# Mutating a minibinder against a Pseudomonas exonuclease domain-containing protein

A phenylalanine on a strand, close to a cluster of acidic side chains, marks the binding site on the target, an exonuclease domain-containing protein from Pseudomonas. Every structure and binding outcome here comes from computation, not experiment.

Target: MERPSFFIDFEASGIAPDSYPIEVAVVSSETSFSSLIKPVRYWTHWSFDAQDMHGLTQDHLLQEGDTPVAVATNMNQLFSGHVLCSDSPQDSFWFDVLFEAADLMPTFELKPLEVFVGR

Starting 69-residue binder: RRRAFRIALLRAGFIAFQAFLDNPELTLEELYEILRELKEEIKRKFGIDSRYKDRVFRRQRRRFERLFR

Co-folded model of the target and the binder:
């Protein structure tokens, strides 16, 4: 049976068709990675209800976030060839938004939780 | 601070999921006990409660409920 090497989780500007990732975390029992993601200019969605939940502001992301290119590059370096588990279909959407903005192809796999426990 | 808490909670979920994969006969209640123990350790390390912490704990628990559906 296949096992994930890591869990991955995103925070986002909100839940919407034009939402985008603002923070990513990837962990195993021994390893962790996380990054705030600096919004690109065309990422304009913002939910204040979501902000109440995650506690990040747009100014904080602009000041402390890494660009999508930098985040995606680091993730490819760290996780190449591994399988990362996501527990939410929305994480796949935000993963795609991140790598599209970076204009990079991921070198690792993202699979939903259900894949690891059977059909 | 916030980053460290998020990482700790995600790691707890990873560990719990590995335990489930090692023993798929685990009941939902047994899995919740593993998560509860990990959450108590996190509470001690990072202190108790903002609304964010409470909601993230609930989200993680709902994640594992799907394994029993």

Each step mutates the binder and is compared with the running best, initially the starting design. Residues with three-letter names are the target's unless marked as the binder's.

1. Will the target be bound less tightly after mutating phenylalanine 68, a loop residue with no steady contact, to arginine? Prediction: No, about equally tightly. Arginine finds no lasting partner either, and the mutation is dropped.

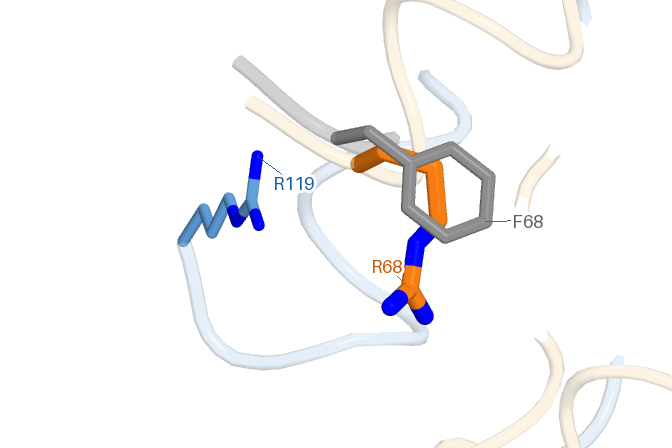
Phenylalanine 68 to arginine near Arg119, with the old side chain gray, the new one orange and target residues blue. Dashes in these pictures mark polar contacts in a single prediction; only those that persist from model to model count as bonds in the text.

2. Would you expect leucine 10 to phenylalanine, together with arginine 55 to isoleucine, to loosen the binder's hold? The leucine, in helix 1, packs against Phe7, Asp9, Ala25 and Val27; the arginine, in helix 3, against Met53. Prediction: Yes, it loosens. Both keep those partners, and phenylalanine adds Ile8. The ring may be too bulky against these strands, but the effects cannot be separated, and neither mutation is kept.

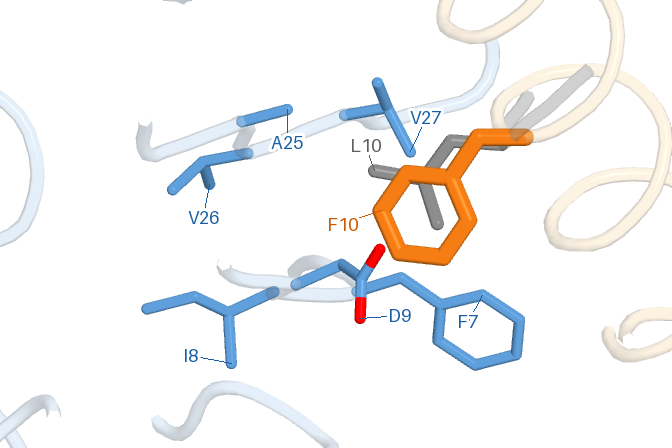
Leucine 10 to phenylalanine, with Phe7, Asp9, Ala25 and Val27.

3. What is the effect of arginine 3 to isoleucine plus glutamine 18 to alanine? Both lie in helix 1, hydrogen-bonding to Ser34 and Arg3 respectively. Prediction: Neutral. Isoleucine rests against Glu23 and Ser34, while alanine only grazes Arg3. The hydrogen bonds seem dispensable, unless gains and losses cancel. The pair is set aside.

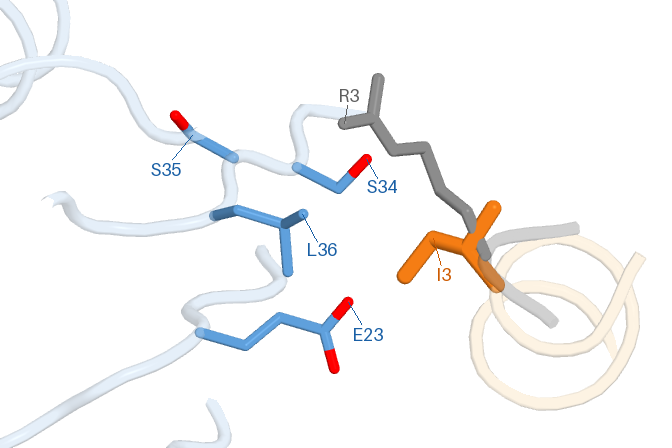
Arginine 3 to isoleucine, with Glu23, Ser34 and Leu36.

4. Does arginine 55 to lysine, at the contact with Met53, improve, impair or maintain binding? Prediction: Likely maintains. Lysine lies against Met53 too, probably because it offers a similar hydrocarbon stem. Arginine stays.

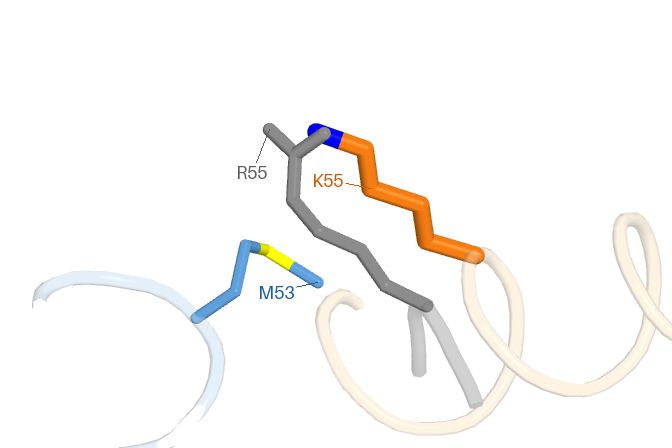
Arginine 55 to lysine, beside Met53.

5. Will the target be bound less tightly after mutating lysine 53, in helix 3 and without a steady contact, to methionine? Prediction: No, more tightly. Methionine makes no steady contact either, so any benefit is presumably indirect. The binder's Arg6 gains a salt bridge to Glu11, and its Arg59 switches from Glu11 to Asp87. This becomes the running best.

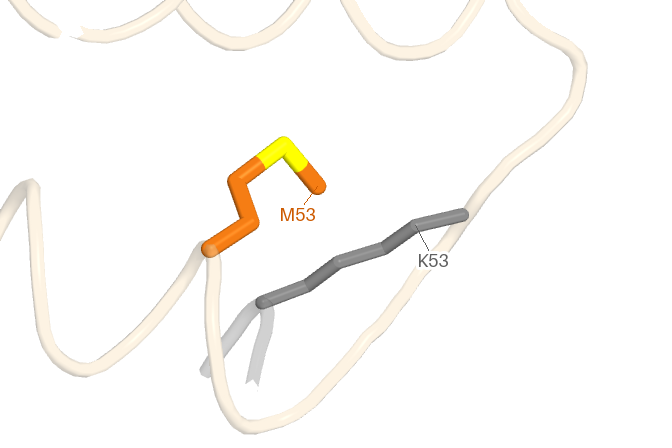
Lysine 53 to methionine, with no target residue close enough to draw.

6. Would you expect leucine 67 to serine to loosen the hold? This helix 3 leucine packs against Leu113 and Val117. Prediction: Yes, it loosens. Serine reaches only Val117 and is probably too small and polar to cover this hydrophobic patch. Leucine stays.

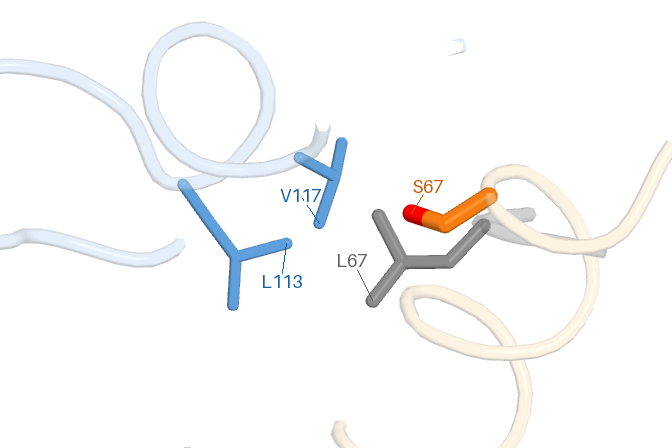
Leucine 67 to serine, with Leu113 and Val117.

7. What is the effect of phenylalanine 14 to glutamine? The ring, in helix 1, lies across Ser5, Phe6, Phe7, Ser28 and Ser29. Prediction: Negative. Glutamine touches just Phe7 and Val27, suggesting that a flexible polar chain cannot replace the broad aromatic face. The mutation is dropped.

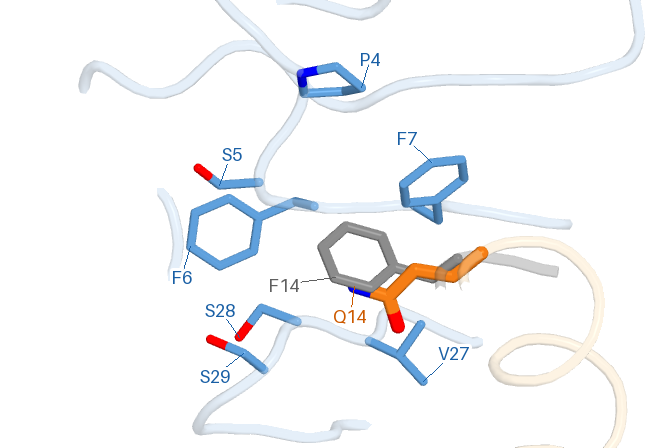
Phenylalanine 14 to glutamine, with Ser5, Phe6, Phe7, Val27, Ser28 and Ser29.

8. Does glutamine 18 to methionine improve, impair or maintain binding? The glutamine hydrogen-bonds to Arg3. Prediction: Likely improves. Methionine settles against Pro4, while the binder's Leu21 leaves Arg3 and gains Phe116. Nonpolar packing seems to suit this edge better than the hydrogen bond does. The mutation joins the running best.

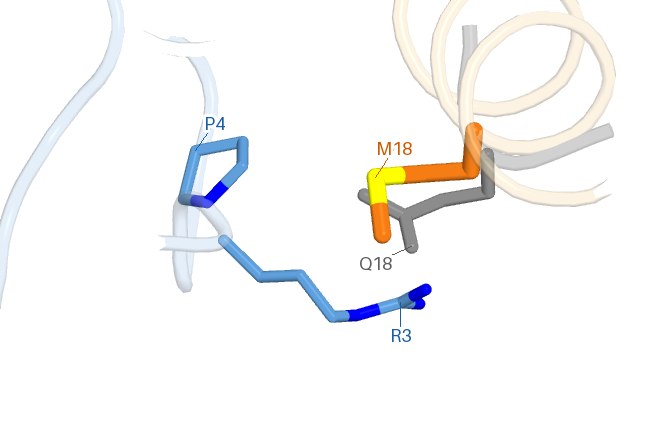
Glutamine 18 to methionine, with Arg3 and Pro4.

9. Will the target be bound less tightly after mutating arginine 55, still resting on Met53, to methionine? Prediction: No, about equally tightly. The packing survives without the positive charge, which therefore seems to matter little. The running best is unchanged.

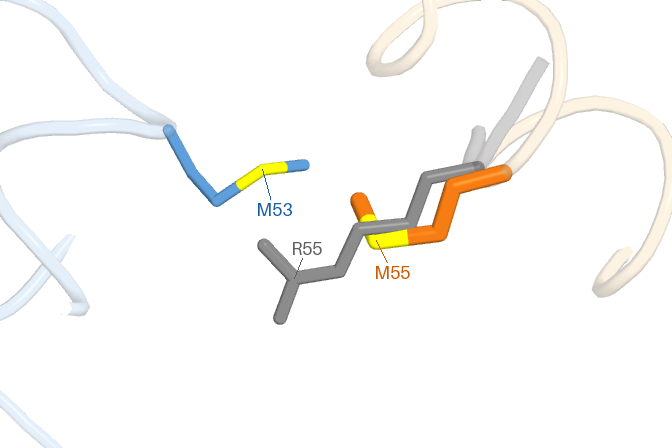
Arginine 55 to methionine, beside Met53.

10. Would you expect isoleucine 7 to glutamine to loosen the hold? This helix 1 residue packs against Val27 and Ser32. Prediction: Yes, it loosens. Glutamine keeps Ser32 and hydrogen-bonds to Ser34 but loses Val27. The new bond apparently does not repay the lost hydrophobic fit, and isoleucine stays.

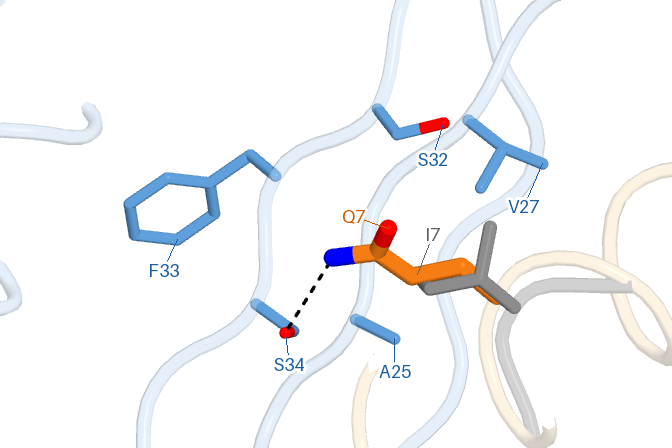
Isoleucine 7 to glutamine, with Val27, Ser32 and Ser34.

11. What is the effect of phenylalanine 17 to leucine? From helix 1, the ring touches Pro4, Phe7, Leu113, Phe116 and Val117. Prediction: Negative. Leucine retains only Phe7 and Leu113. Although hydrophobic, it is probably too small to fill this space, and it is not kept.

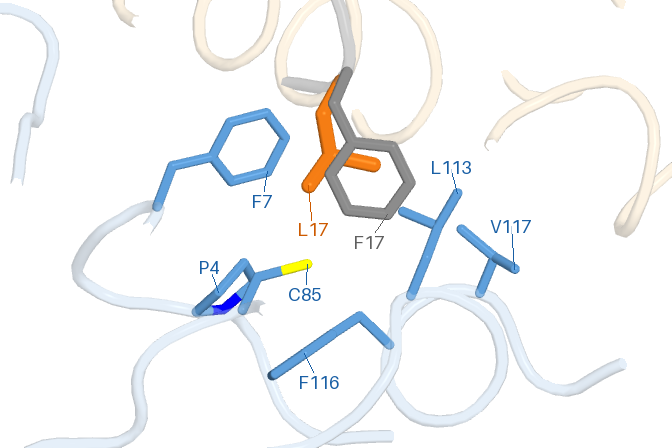
Phenylalanine 17 to leucine, with Pro4, Phe7, Leu113, Phe116 and Val117.

12. On the current running best, does arginine 55 to lysine, beside Met53, improve, impair or maintain binding? Prediction: Likely maintains. Lysine again packs against Met53, now joined by the binder's Arg51. Long side chains appear interchangeable here, and arginine remains.

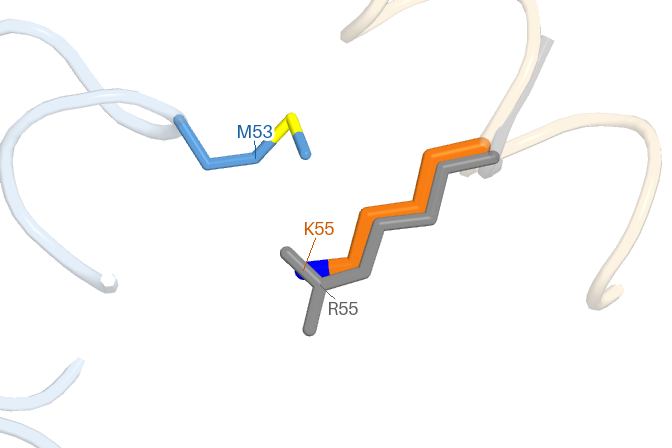
Arginine 55 to lysine, next to Met53.

13. Will the target be bound less tightly after mutating leucine 67, now against Glu114 and Val117, to glutamate? Prediction: Yes, far less tightly. Glutamate touches Leu113 and Val117 but brings its negative charge close to Glu114, and the binder's Arg66 loses its salt bridges to Asp87 and Glu114. Repulsion probably compounds the cost of polarity suggested by serine. Leucine stays.

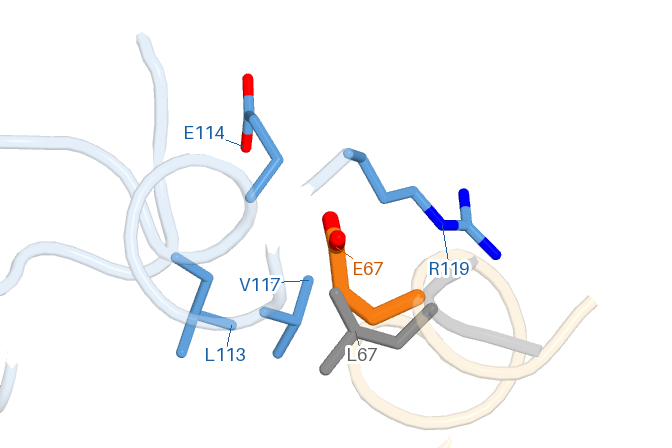
Leucine 67 to glutamate, with Leu113, Glu114 and Val117.

14. Would you expect arginine 59 to lysine to loosen the hold? This helix 3 arginine forms salt bridges with Asp9 and Asp87. Prediction: No, the hold is about the same. Lysine preserves both, suggesting that either positive group serves. The running best keeps arginine.

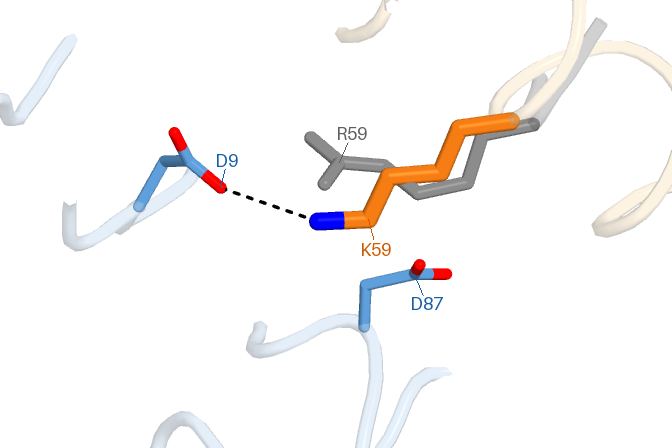
Arginine 59 to lysine, with Asp9 and Asp87.

15. What is the effect of mutating isoleucine 7, which lies against Val27 and Ser32, to phenylalanine? Prediction: Negative. The ring keeps these partners and adds Phe33 and Ser34, but the binder's Arg3 loses its packing against Ser34, and its Arg6 a hydrogen bond to the Asp9 backbone. The extra bulk may unseat the helix. Isoleucine is retained.

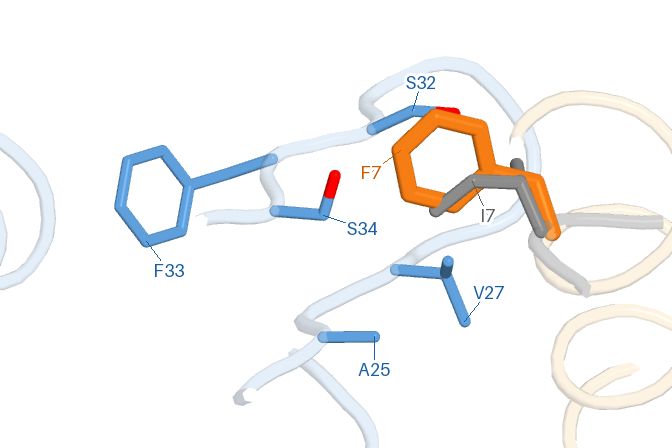
Isoleucine 7 to phenylalanine, with Val27, Ser32, Phe33 and Ser34.

16. Does arginine 2 to phenylalanine improve, impair or maintain binding? At the start of helix 1, the arginine forms a salt bridge with Glu23, hydrogen-bonds to the His54 backbone and packs against Leu56. Prediction: Likely impairs, by a large margin. Phenylalanine merely brushes His54, and the binder's Arg6 loses its salt bridges to Asp9 and Glu11. The arginine probably anchors this end of the helix, and it stays.

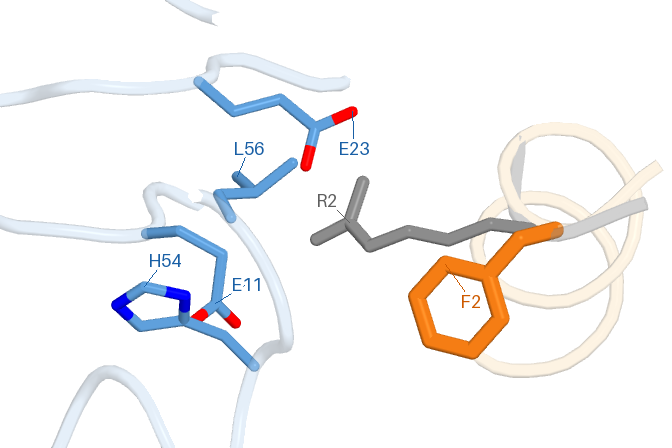
Arginine 2 to phenylalanine, with Glu23, His54 and Leu56.

17. Will the target be bound less tightly after mutating arginine 66 to tryptophan? This helix 3 arginine pairs with Asp87 and Glu114 and hydrogen-bonds to the Asp87 backbone. Prediction: No, about equally tightly. Tryptophan hardly reaches Glu114, and the contacts do not explain why the loss costs so little. The mutation is set aside.

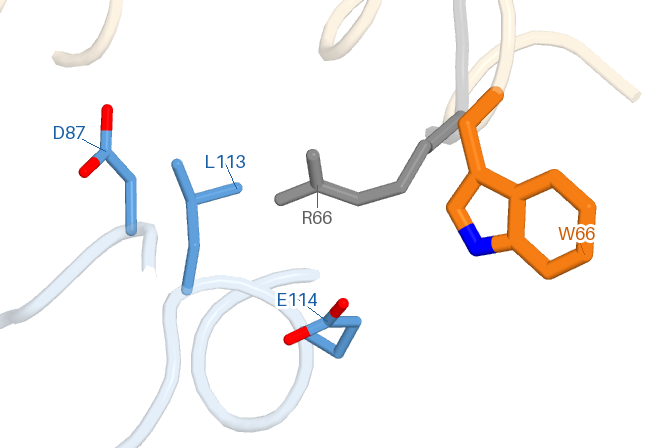
Arginine 66 to tryptophan, with Asp87 and Glu114.

18. Would you expect arginine 6 to lysine, together with glutamine 60 to tyrosine, to loosen the hold? The arginine, in helix 1, forms salt bridges with Asp9, Glu11 and Glu23 and touches Ala25; the glutamine, in helix 3, has no steady partner. Prediction: No, the pair tightens it. Lysine keeps Glu11 and Glu23, and tyrosine packs against Asp87. The binder's Leu10 gains Ile8 and Val26, and its Phe17 gains Cys85. Closer packing may explain the gain, but neither mutation can be credited alone. Both are kept.

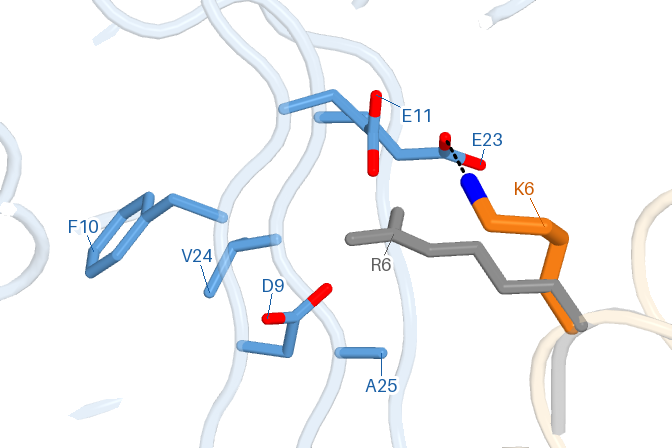
Arginine 6 to lysine, with Asp9, Glu11, Glu23 and Ala25.

The best design overall combines lysine 53 to methionine, glutamine 18 to methionine, arginine 6 to lysine and glutamine 60 to tyrosine. It is predicted to bind far better than the start, with a confidently modelled interface.

Final binder: RRRAFKIALLRAGFIAFMAFLDNPELTLEELYEILRELKEEIKRKFGIDSRYMDRVFRRYRRRFERLFR

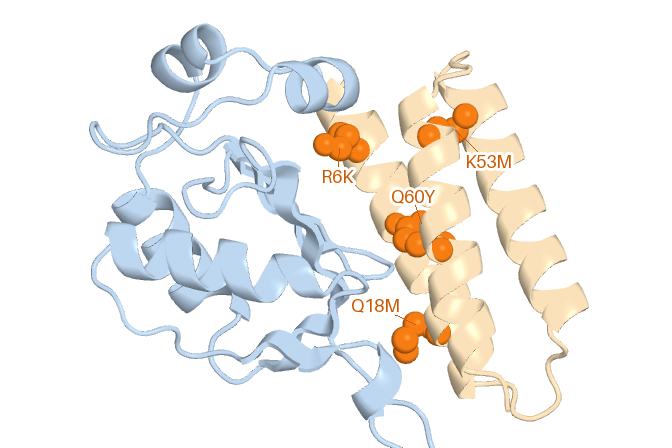
The final complex, target pale blue and binder pale orange, with side chains that differ from the start as orange spheres.

What does this target want from a binder? The predictions favor a well-fitted hydrophobic face on helix 1: isoleucine at 7 and probably leucine at 10 against Val27, phenylalanines at 14 and 17 around Phe7, and methionine at 18 against Pro4. On helix 3 they favor leucine at 67 beside Val117 and, for less clear reasons, methionine at 53.

They also favor positive charge facing the acidic cluster, above all arginine at 2 for Glu23. Lysine at 6 is favored in company with tyrosine at 60, and either arginine or lysine serves at 59. Binder positions 55, 66 and 68 appear tolerant.

The changes to avoid, by these predictions, are polar residues at binder positions 7, 14 and 67, a ring at 2 or 7, a smaller side chain at 17, and especially a negative charge next to the target's Glu114.